User: An arginine stands out beside the hydrophobic helical surface of this site, on a flowering-plant (Mesangiospermae) target called simply binding protein. What suits it?

Target: MLPRALLAKFIPKPSTFSRFQFSQQRGLHSRNKKAMEFIAKGWNALKEVDRVIDYCELNDRRLIPLLNKAKENFELALEADNTNTHARYWLSRLHMKYHVPGANKAVAAALLVEAADMGDADAQYALGCHLRVENDDVHSDQQAFYYLEKAVDQMLFTFWVLYI

Starting minibinder: MSDDKDMIEEILEKLDRFERPVNIMIELIDILNGNGDGDGSDDKKRLLLDMKIPLKEAKKELDEMLEEEDD

A model of the two together, with the target as the first chain:
């Protein structure tokens, strides 16, 4: 009740609302129960990594098993549900941010673009930021704006549906 | 546990996460307009700037609510 009243002040006016194309998030989360379980296991391993990573080298004996566990579970999630955008996004993060053993930047980029094109708002935001930094040409700036607009559109839709 | 405090902090994080791409988009509109490639983007920039006003007001009110829940 109270959060809804507060967010009503944030909710765009009808004219603002009509200027953004609200999108239904297709395949927002896996409808496959096995894939959801694998994603949860992968995410739990990453939470443990995040707890200790500031105190460890990347080749630390504590980190390598956790990173491999996360990777294996996200890969199993994709085997169970090939359309899962969360699994693609987190696999990309494992390659790019966490430097999982065998990390490959080309694989990370491909997974990120795939997840973003499939409608994952986190992937769209991350890809938009990446395009901004990678090159400073007009094409990259236009692509960054496109993905960032998609991410913002989904965030507005989420606020409107959950809090109005 | 402070359920209300946790909820307010979560909403604040979501508002911050929303504001970041909005700011980047405003910068991109300026960059693209500077190259003569912007053609109707002034309306979109105004829309984005107008969204920041209620966002700032909501964040201020949530911060005040957190202060009221302190000991």
């Amino acid at each position: 009740m109270l959060p809804r009243a507060l967010l009503a002040k944030f909710i765009p006016k009808p004219s603002t609302f009509s200027r953004f194309q609200f999108s239904q998030q297709r395949g927002l989360h896996s409808r496959n129960k096995k894939a959801m379980e694998f994603i949860a296991k992968g995410w739990n391993a990453l939470k443990e990594v995040d707890r200790v990573i500031d105190y460890c080298e990347l080749n630390d004996r504590r980190l390598i098993p956790l990173l491999n566990k996360a990777k294996e579970n996200f890969e199993l999630a994709l085997e169970a549900d090939n359309t899962n955008t969360h699994a693609r996004y987190w696999l990309s993060r494992l390659h790019m941010k966490y430097h999982v053993p065998g990390a490959n930047k080309a694989v990370a980029a491909a997974l990120l673009v795939e997840a973003a094109d499939m409608g994952d708002a986190d992937a769209q935001y991350a890809l938009g930021c990446h395009l901004r930094v990678e090159n400073d040409d007009v094409h990259s700036d236009q692509q960054a704006f496109y993905y960032l607009e998609k991410a913002v559109d989904q965030m507005l839709f989420t606020f409107w549906v959950l809090y109005i | 546990m402070s359920d209300d405090k946790d909820m307010i902090e979560e909403i604040l994080e979501k508002l911050d996460r929303f504001e970041r791409p909005v700011n980047i988009m405003i910068e991109l509109i300026d960059i693209l307009n500077g190259n003569g490639d912007g053609d109707g983007s002034d309306d979109k920039k105004r829309l984005l700037l107008d969204m920041k006003i209620p966002l700032k007001e909501a964040k201020k009110e949530l911060d005040e609510m957190l202060e009221e829940e302190d000991d």

Advisor: The binder's first helix lies along that surface, pairing its Glu27 with that arginine, target Arg132, while its second helix mostly meets the target's N-terminal stretch. All structures and effects on binding here are computational judgments, not measurements. Each candidate makes changes to the template, the best binder so far.

User: Should I expect Ile11→Gln with Asp42→Val to boost binding?

Advisor: No, expect a large decline. In the template, first-helix Ile11 rests on target Pro3, and loop residue Asp42 has no steady partner. The candidate cannot be placed reliably, so contacts cannot show which change is responsible.

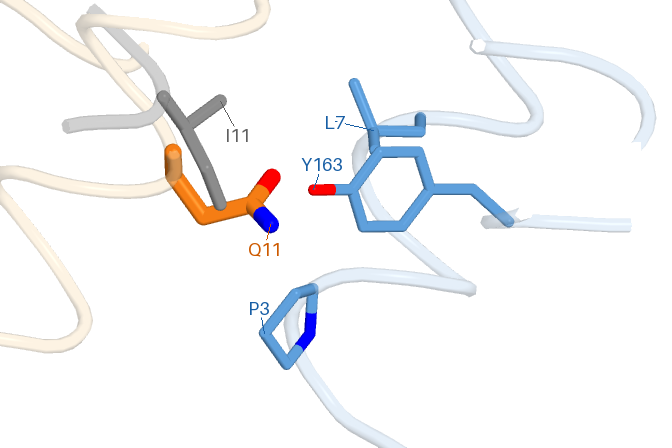
Ile11→Gln overlaid on the template's pose, with the old side chain gray, the new one orange, and target Pro3, Leu7 and Tyr163 blue. Dashes in these pictures mark polar contacts in a single prediction; the discussion ignores those that don't recur across predictions.

User: Does Lys14→Ile with Pro54→Asn loosen the binder's hold?

Advisor: No, the predicted hold becomes much firmer, and both changes enter the template. First-helix Ile14 keeps lysine's contact with target Phe159 and adds Tyr163, plausibly because a branched hydrocarbon suits those rings. Second-helix Asn54 settles against target Phe10, which proline only grazes. Either change could account for the gain.

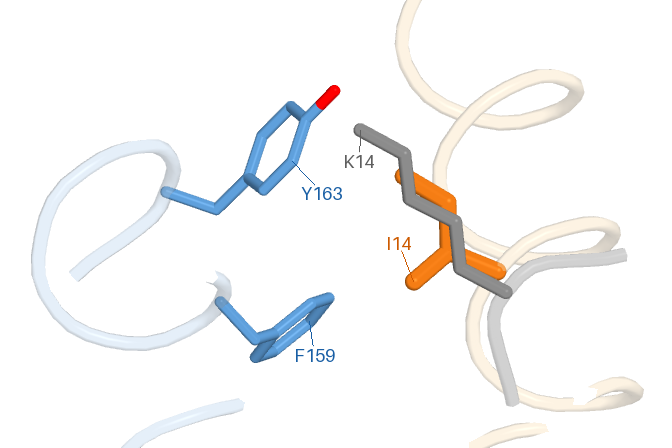
Lys14→Ile beside target Phe159 and Tyr163.

User: Should Ile31→Lys with Met51→Lys be avoided?

Advisor: Yes, predicted binding drops. First-helix Lys31 gains a salt bridge to target Asp141, but second-helix Lys51 gives up methionine's packing against target Pro12, Val152 and Leu156. Putting a charge by that nonpolar patch probably costs more than the bridge returns.

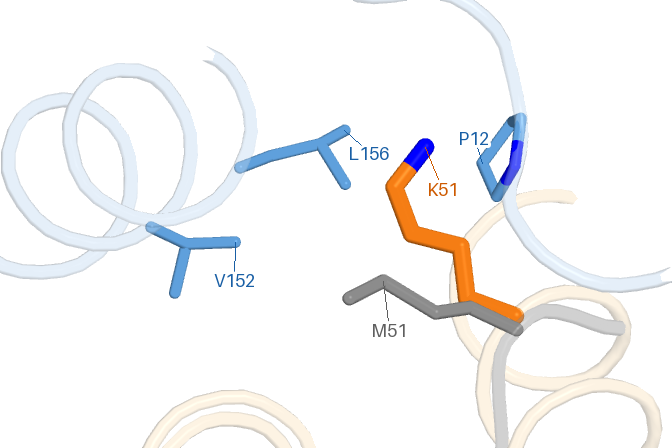
Met51→Lys with target Pro12, Val152 and Leu156.

User: Verdict on Glu10→Arg with Met25→Leu?

Advisor: Detrimental, by prediction. In the first helix, Arg10 keeps the hydrogen bond to target Tyr163 but loses glutamate's packing there. Leu25 meets the same target residues as methionine: Phe145, Leu148, Glu149 and Val152. Its branched shape may fit less well, though the contacts don't establish that.

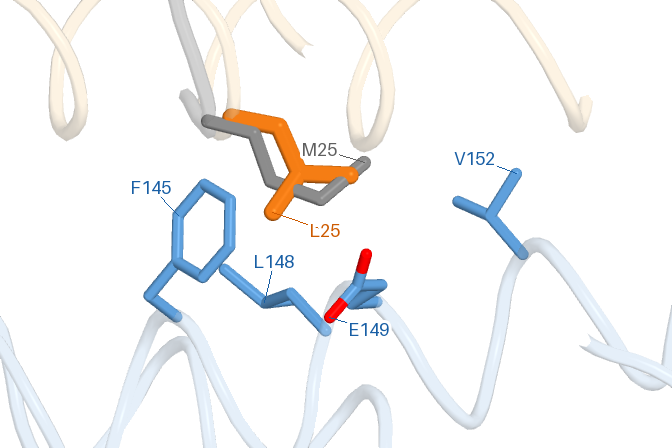
Met25→Leu among target Phe145, Leu148, Glu149 and Val152.

User: Good or bad for binding: Pro21→Thr, Asn35→Arg and Leu55→Ile?

Advisor: Very bad, in the prediction, although each gains contacts. Thr21 adds target Leu148 to proline's Tyr125 and Val152, Arg35 forms new salt bridges to target Asp136 and Asp141, and Ile55 reaches target Phe10. However, binder Glu10 loses its hydrogen bond to target Tyr163, and binder Ile11 and Ile14 lose packing, suggesting that the first helix shifts.

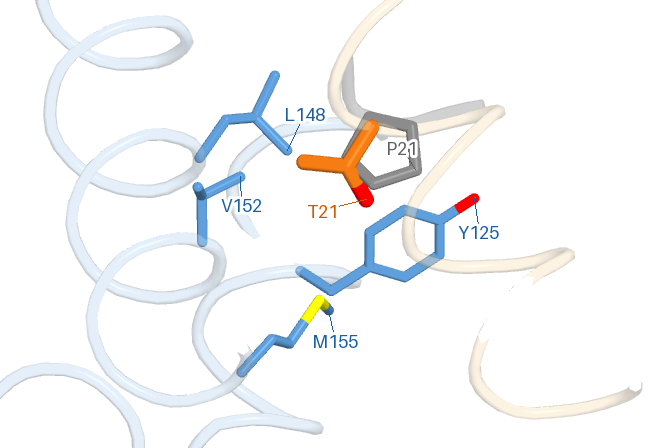
Pro21→Thr with target Tyr125, Leu148, Val152 and Met155.

User: Will Phe18→Ala with Met65→Glu let the binder engage more strongly?

Advisor: No, less strongly, as modelled. First-helix Phe18 covers target Val152, Met155 and Leu156, whereas alanine reaches only Met155. In the second helix, Glu65 trades packing against target Pro3 for a brush with Leu2. Both remove hydrophobic contact, a likely cause.

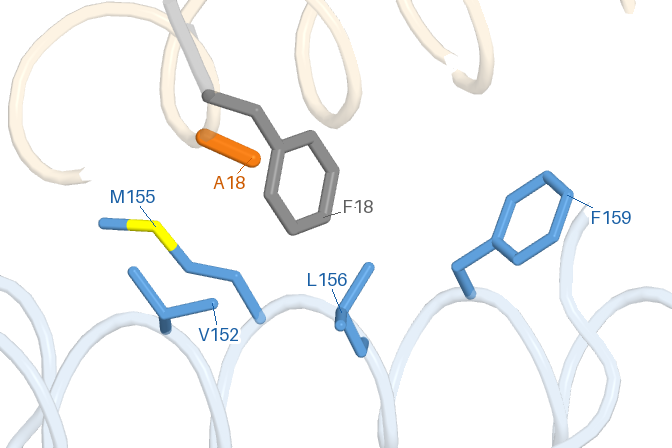
Phe18→Ala facing target Val152, Met155, Leu156 and Phe159.

User: Should I expect a boost from Ile14→Trp, Arg20→Ile and Met25→Trp?

Advisor: No, expect a steep decline, with no dependable bound arrangement. Isoleucine cannot reproduce binder Arg20's hydrogen bond to target Tyr125, and the tryptophans may be too bulky where binder Ile14 and Met25 already lie against the target.

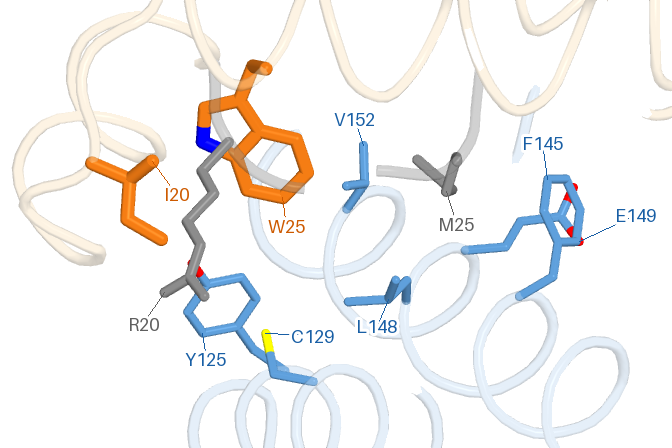
Met25→Trp and Arg20→Ile overlaid on the template's pose, near target Tyr125, Phe145, Leu148 and Val152.

User: Does Glu27→Gln with Asn54→Asp weaken the hold?

Advisor: Yes, the predicted hold is greatly reduced, and the binder's placement becomes uncertain. Neutral Gln27 cannot keep the salt bridge to target Arg132, while Asp54 brings a charge where asparagine touches target Phe10. Either could be costly.

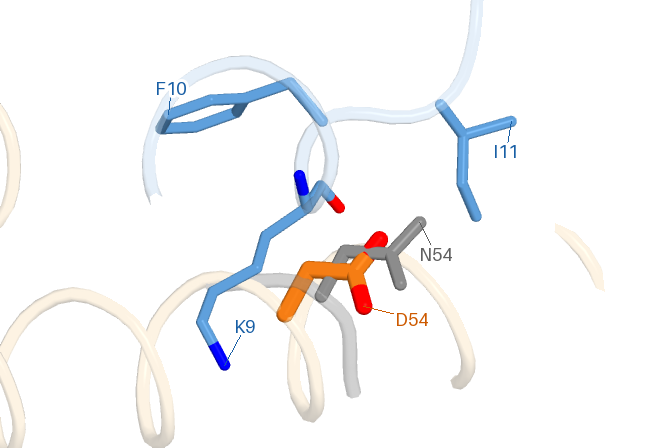
Asn54→Asp near target Lys9, Phe10 and Ile11.

User: Should Leu15→Met with Ala58→Pro be avoided?

Advisor: Yes, computed binding drops sharply. Binder position 15 switches from target Phe159 to Phe10. Pro58 touches target Phe10 as alanine does, but neighboring binder Glu57 loses that ring. Proline lacks the backbone hydrogen that helices use for bonding, so it may distort the second helix.

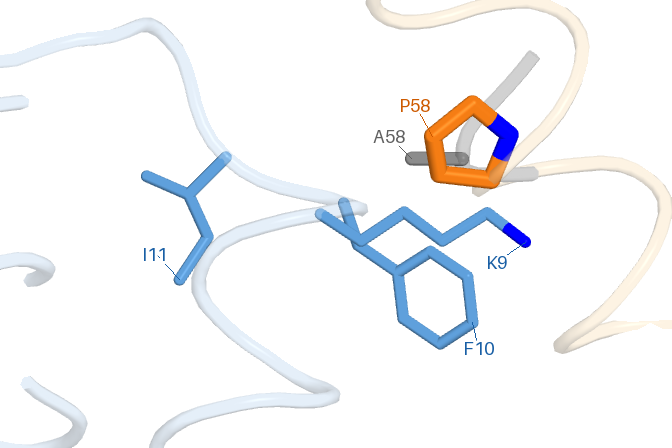
Ala58→Pro beside target Lys9, Phe10 and Ile11.

User: Verdict on Phe18→Tyr, Pro21→Tyr and Ala58→Val?

Advisor: Strongly detrimental, by prediction, with no trustworthy complex to inspect. In the template, Phe18 lies on a nonpolar patch, Pro21 against target Tyr125 and Val152, and Ala58 against target Phe10. Every replacement is larger, so crowding is plausible.

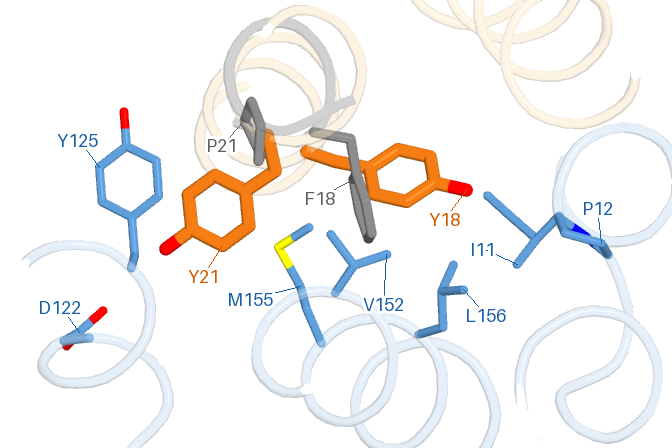
Pro21→Tyr and Phe18→Tyr with target Tyr125, Val152, Met155 and Leu156.

User: Good or bad: Leu15→Ile, Met25→Phe and Glu57→Ala?

Advisor: Very bad for predicted binding, and the candidate finds no convincing position. Template Leu15 touches target Phe159, and template Glu57 touches target Phe10. Those contacts may suffer, or a rigid ring may not fit where flexible Met25 sits against target Phe145 and Leu148.

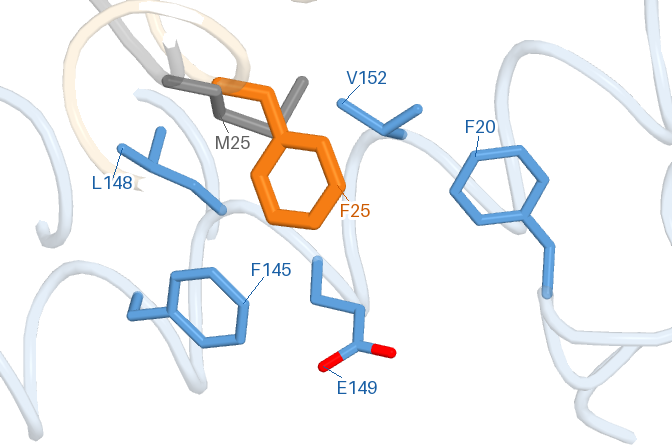
Met25→Phe among target Phe20, Phe145, Leu148, Glu149 and Val152.

User: Will Ile11→Gln, Ile24→Leu and Asn35→Arg make the binder engage more strongly?

Advisor: Yes, more strongly, as modelled, and all three first-helix changes join the template. Gln11 keeps target Leu7 but releases Phe159 and Tyr163. Leu24 adds target Tyr125 to Arg132 and Leu148. Where asparagine has no steady partner, Arg35 lies against target Val138 and pairs with Asp141. Added packing and charge pairing may explain the gain, but Gln11 and Arg35 each also occur in a much poorer candidate, so context seems to matter.

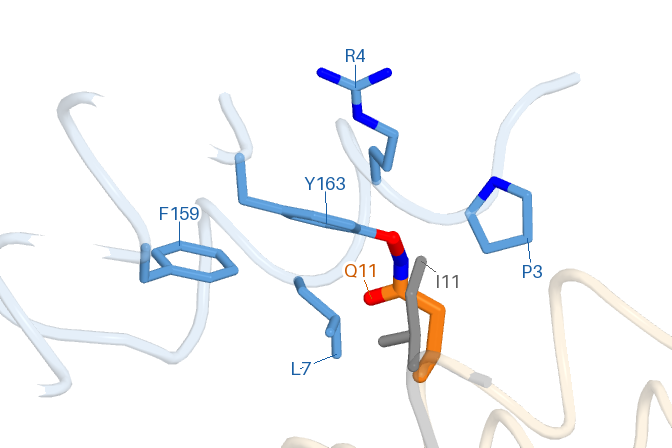
Ile11→Gln with target Pro3, Arg4, Leu7, Phe159 and Tyr163.

User: Should I expect Glu10→Asp with Arg35→Asn to boost binding?

Advisor: No, expect a decline. Asn35 loses the salt bridge to target Asp141 and only skims Val138, while Asp10 loses a faint contact with target Tyr163. This suggests that the arginine is useful, although its effect isn't isolated.

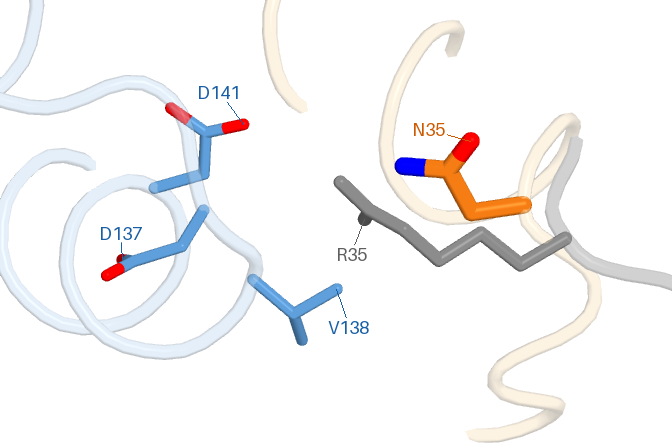
Arg35→Asn near target Asp137, Val138 and Asp141.

User: Does Arg20→Lys with Met51→Leu reduce the hold?

Advisor: Yes, the predicted hold is much reduced. Lys20 still meets target Tyr125, and Leu51 still meets target Pro12 and Phe17. Contacts elsewhere are both gained and lost, leaving no clear explanation for so large a drop from conservative changes.

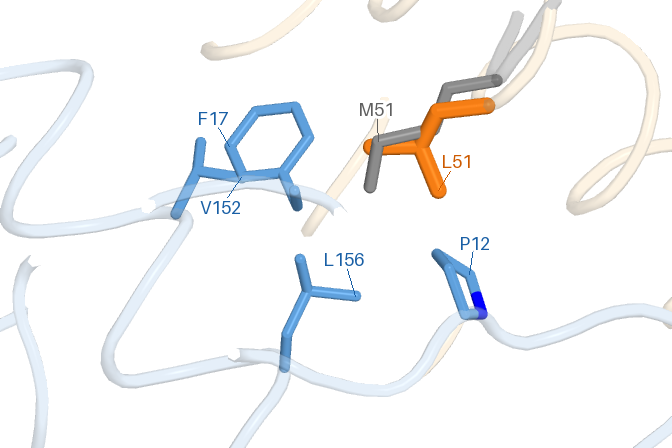
Met51→Leu with target Pro12, Phe17, Val152 and Leu156.

User: Should Gln11→Leu with Phe18→Ser be avoided?

Advisor: Yes, binding is expected to drop. Leu11 leaves target Leu7 for Phe159, Leu162 and Tyr163. Small, polar Ser18 makes only glancing contacts, whereas phenylalanine presses against target Ile11, Met155 and Leu156. Losing the ring probably outweighs the new packing.

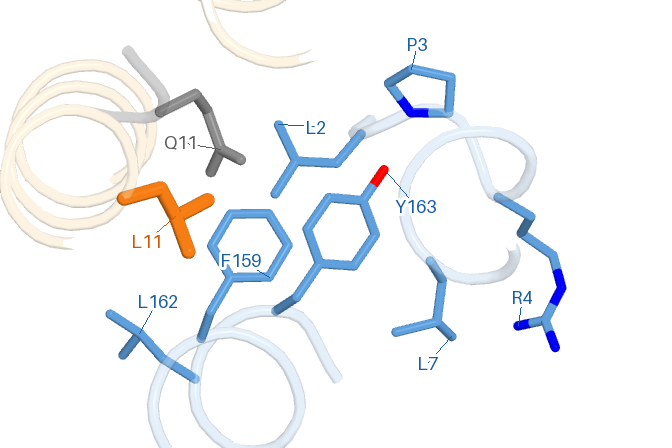
Gln11→Leu near target Leu7, Phe159, Leu162 and Tyr163.

User: Verdict on Gln11→His, Phe18→Trp and Asn54→Gln?

Advisor: Highly detrimental, by prediction, with no reliable binding geometry. Tryptophan may overfill binder Phe18's space, but the other changes could also disturb the template's contacts with target Leu7 and Phe10.

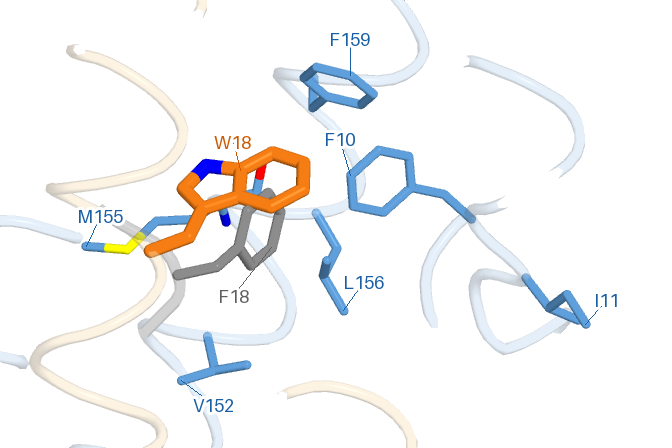
Phe18→Trp among target Phe10, Ile11, Val152, Met155, Leu156 and Phe159.

User: Which design is best overall?

Advisor: The template carrying Ile11→Gln, Lys14→Ile, Ile24→Leu, Asn35→Arg and Pro54→Asn. It is predicted to bind far better than the start, with a confidently modelled interface.

Its sequence: MSDDKDMIEEQLEILDRFERPVNLMIELIDILNGRGDGDGSDDKKRLLLDMKINLKEAKKELDEMLEEEDD

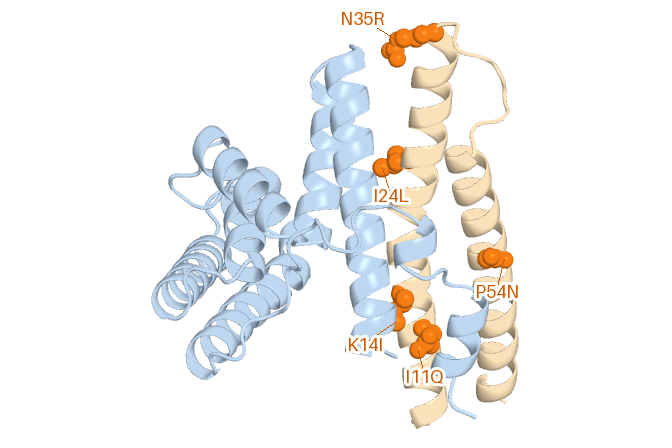
The whole final complex, with the target pale blue, the binder pale orange and side chains that differ from the start as orange spheres.

User: What does this target want from a binder?

Advisor: The predictions favor a hydrophobic stripe along the binder's first helix: Ile14 against target Tyr163, Phe18 against target Met155 and Leu156, Pro21 and Leu24 against target Tyr125, and Met25 and Leu28 against target Phe145. They favor complementary charges around it, with binder Arg17, Glu27, Arg35 and Lys44 pairing with target Asp122, Arg132, Asp141 and Glu149, respectively. On the second helix, they favor flexible Met51 against target Pro12 and Phe17, with neutral Asn54 and small Ala58 beside target Phe10.

They argue against shrinking or enlarging binder Phe18, replacing Pro21, Met25 or Met51, removing salt bridges, or putting proline at position 58. Because every candidate combines changes, each of these preferences remains an inference.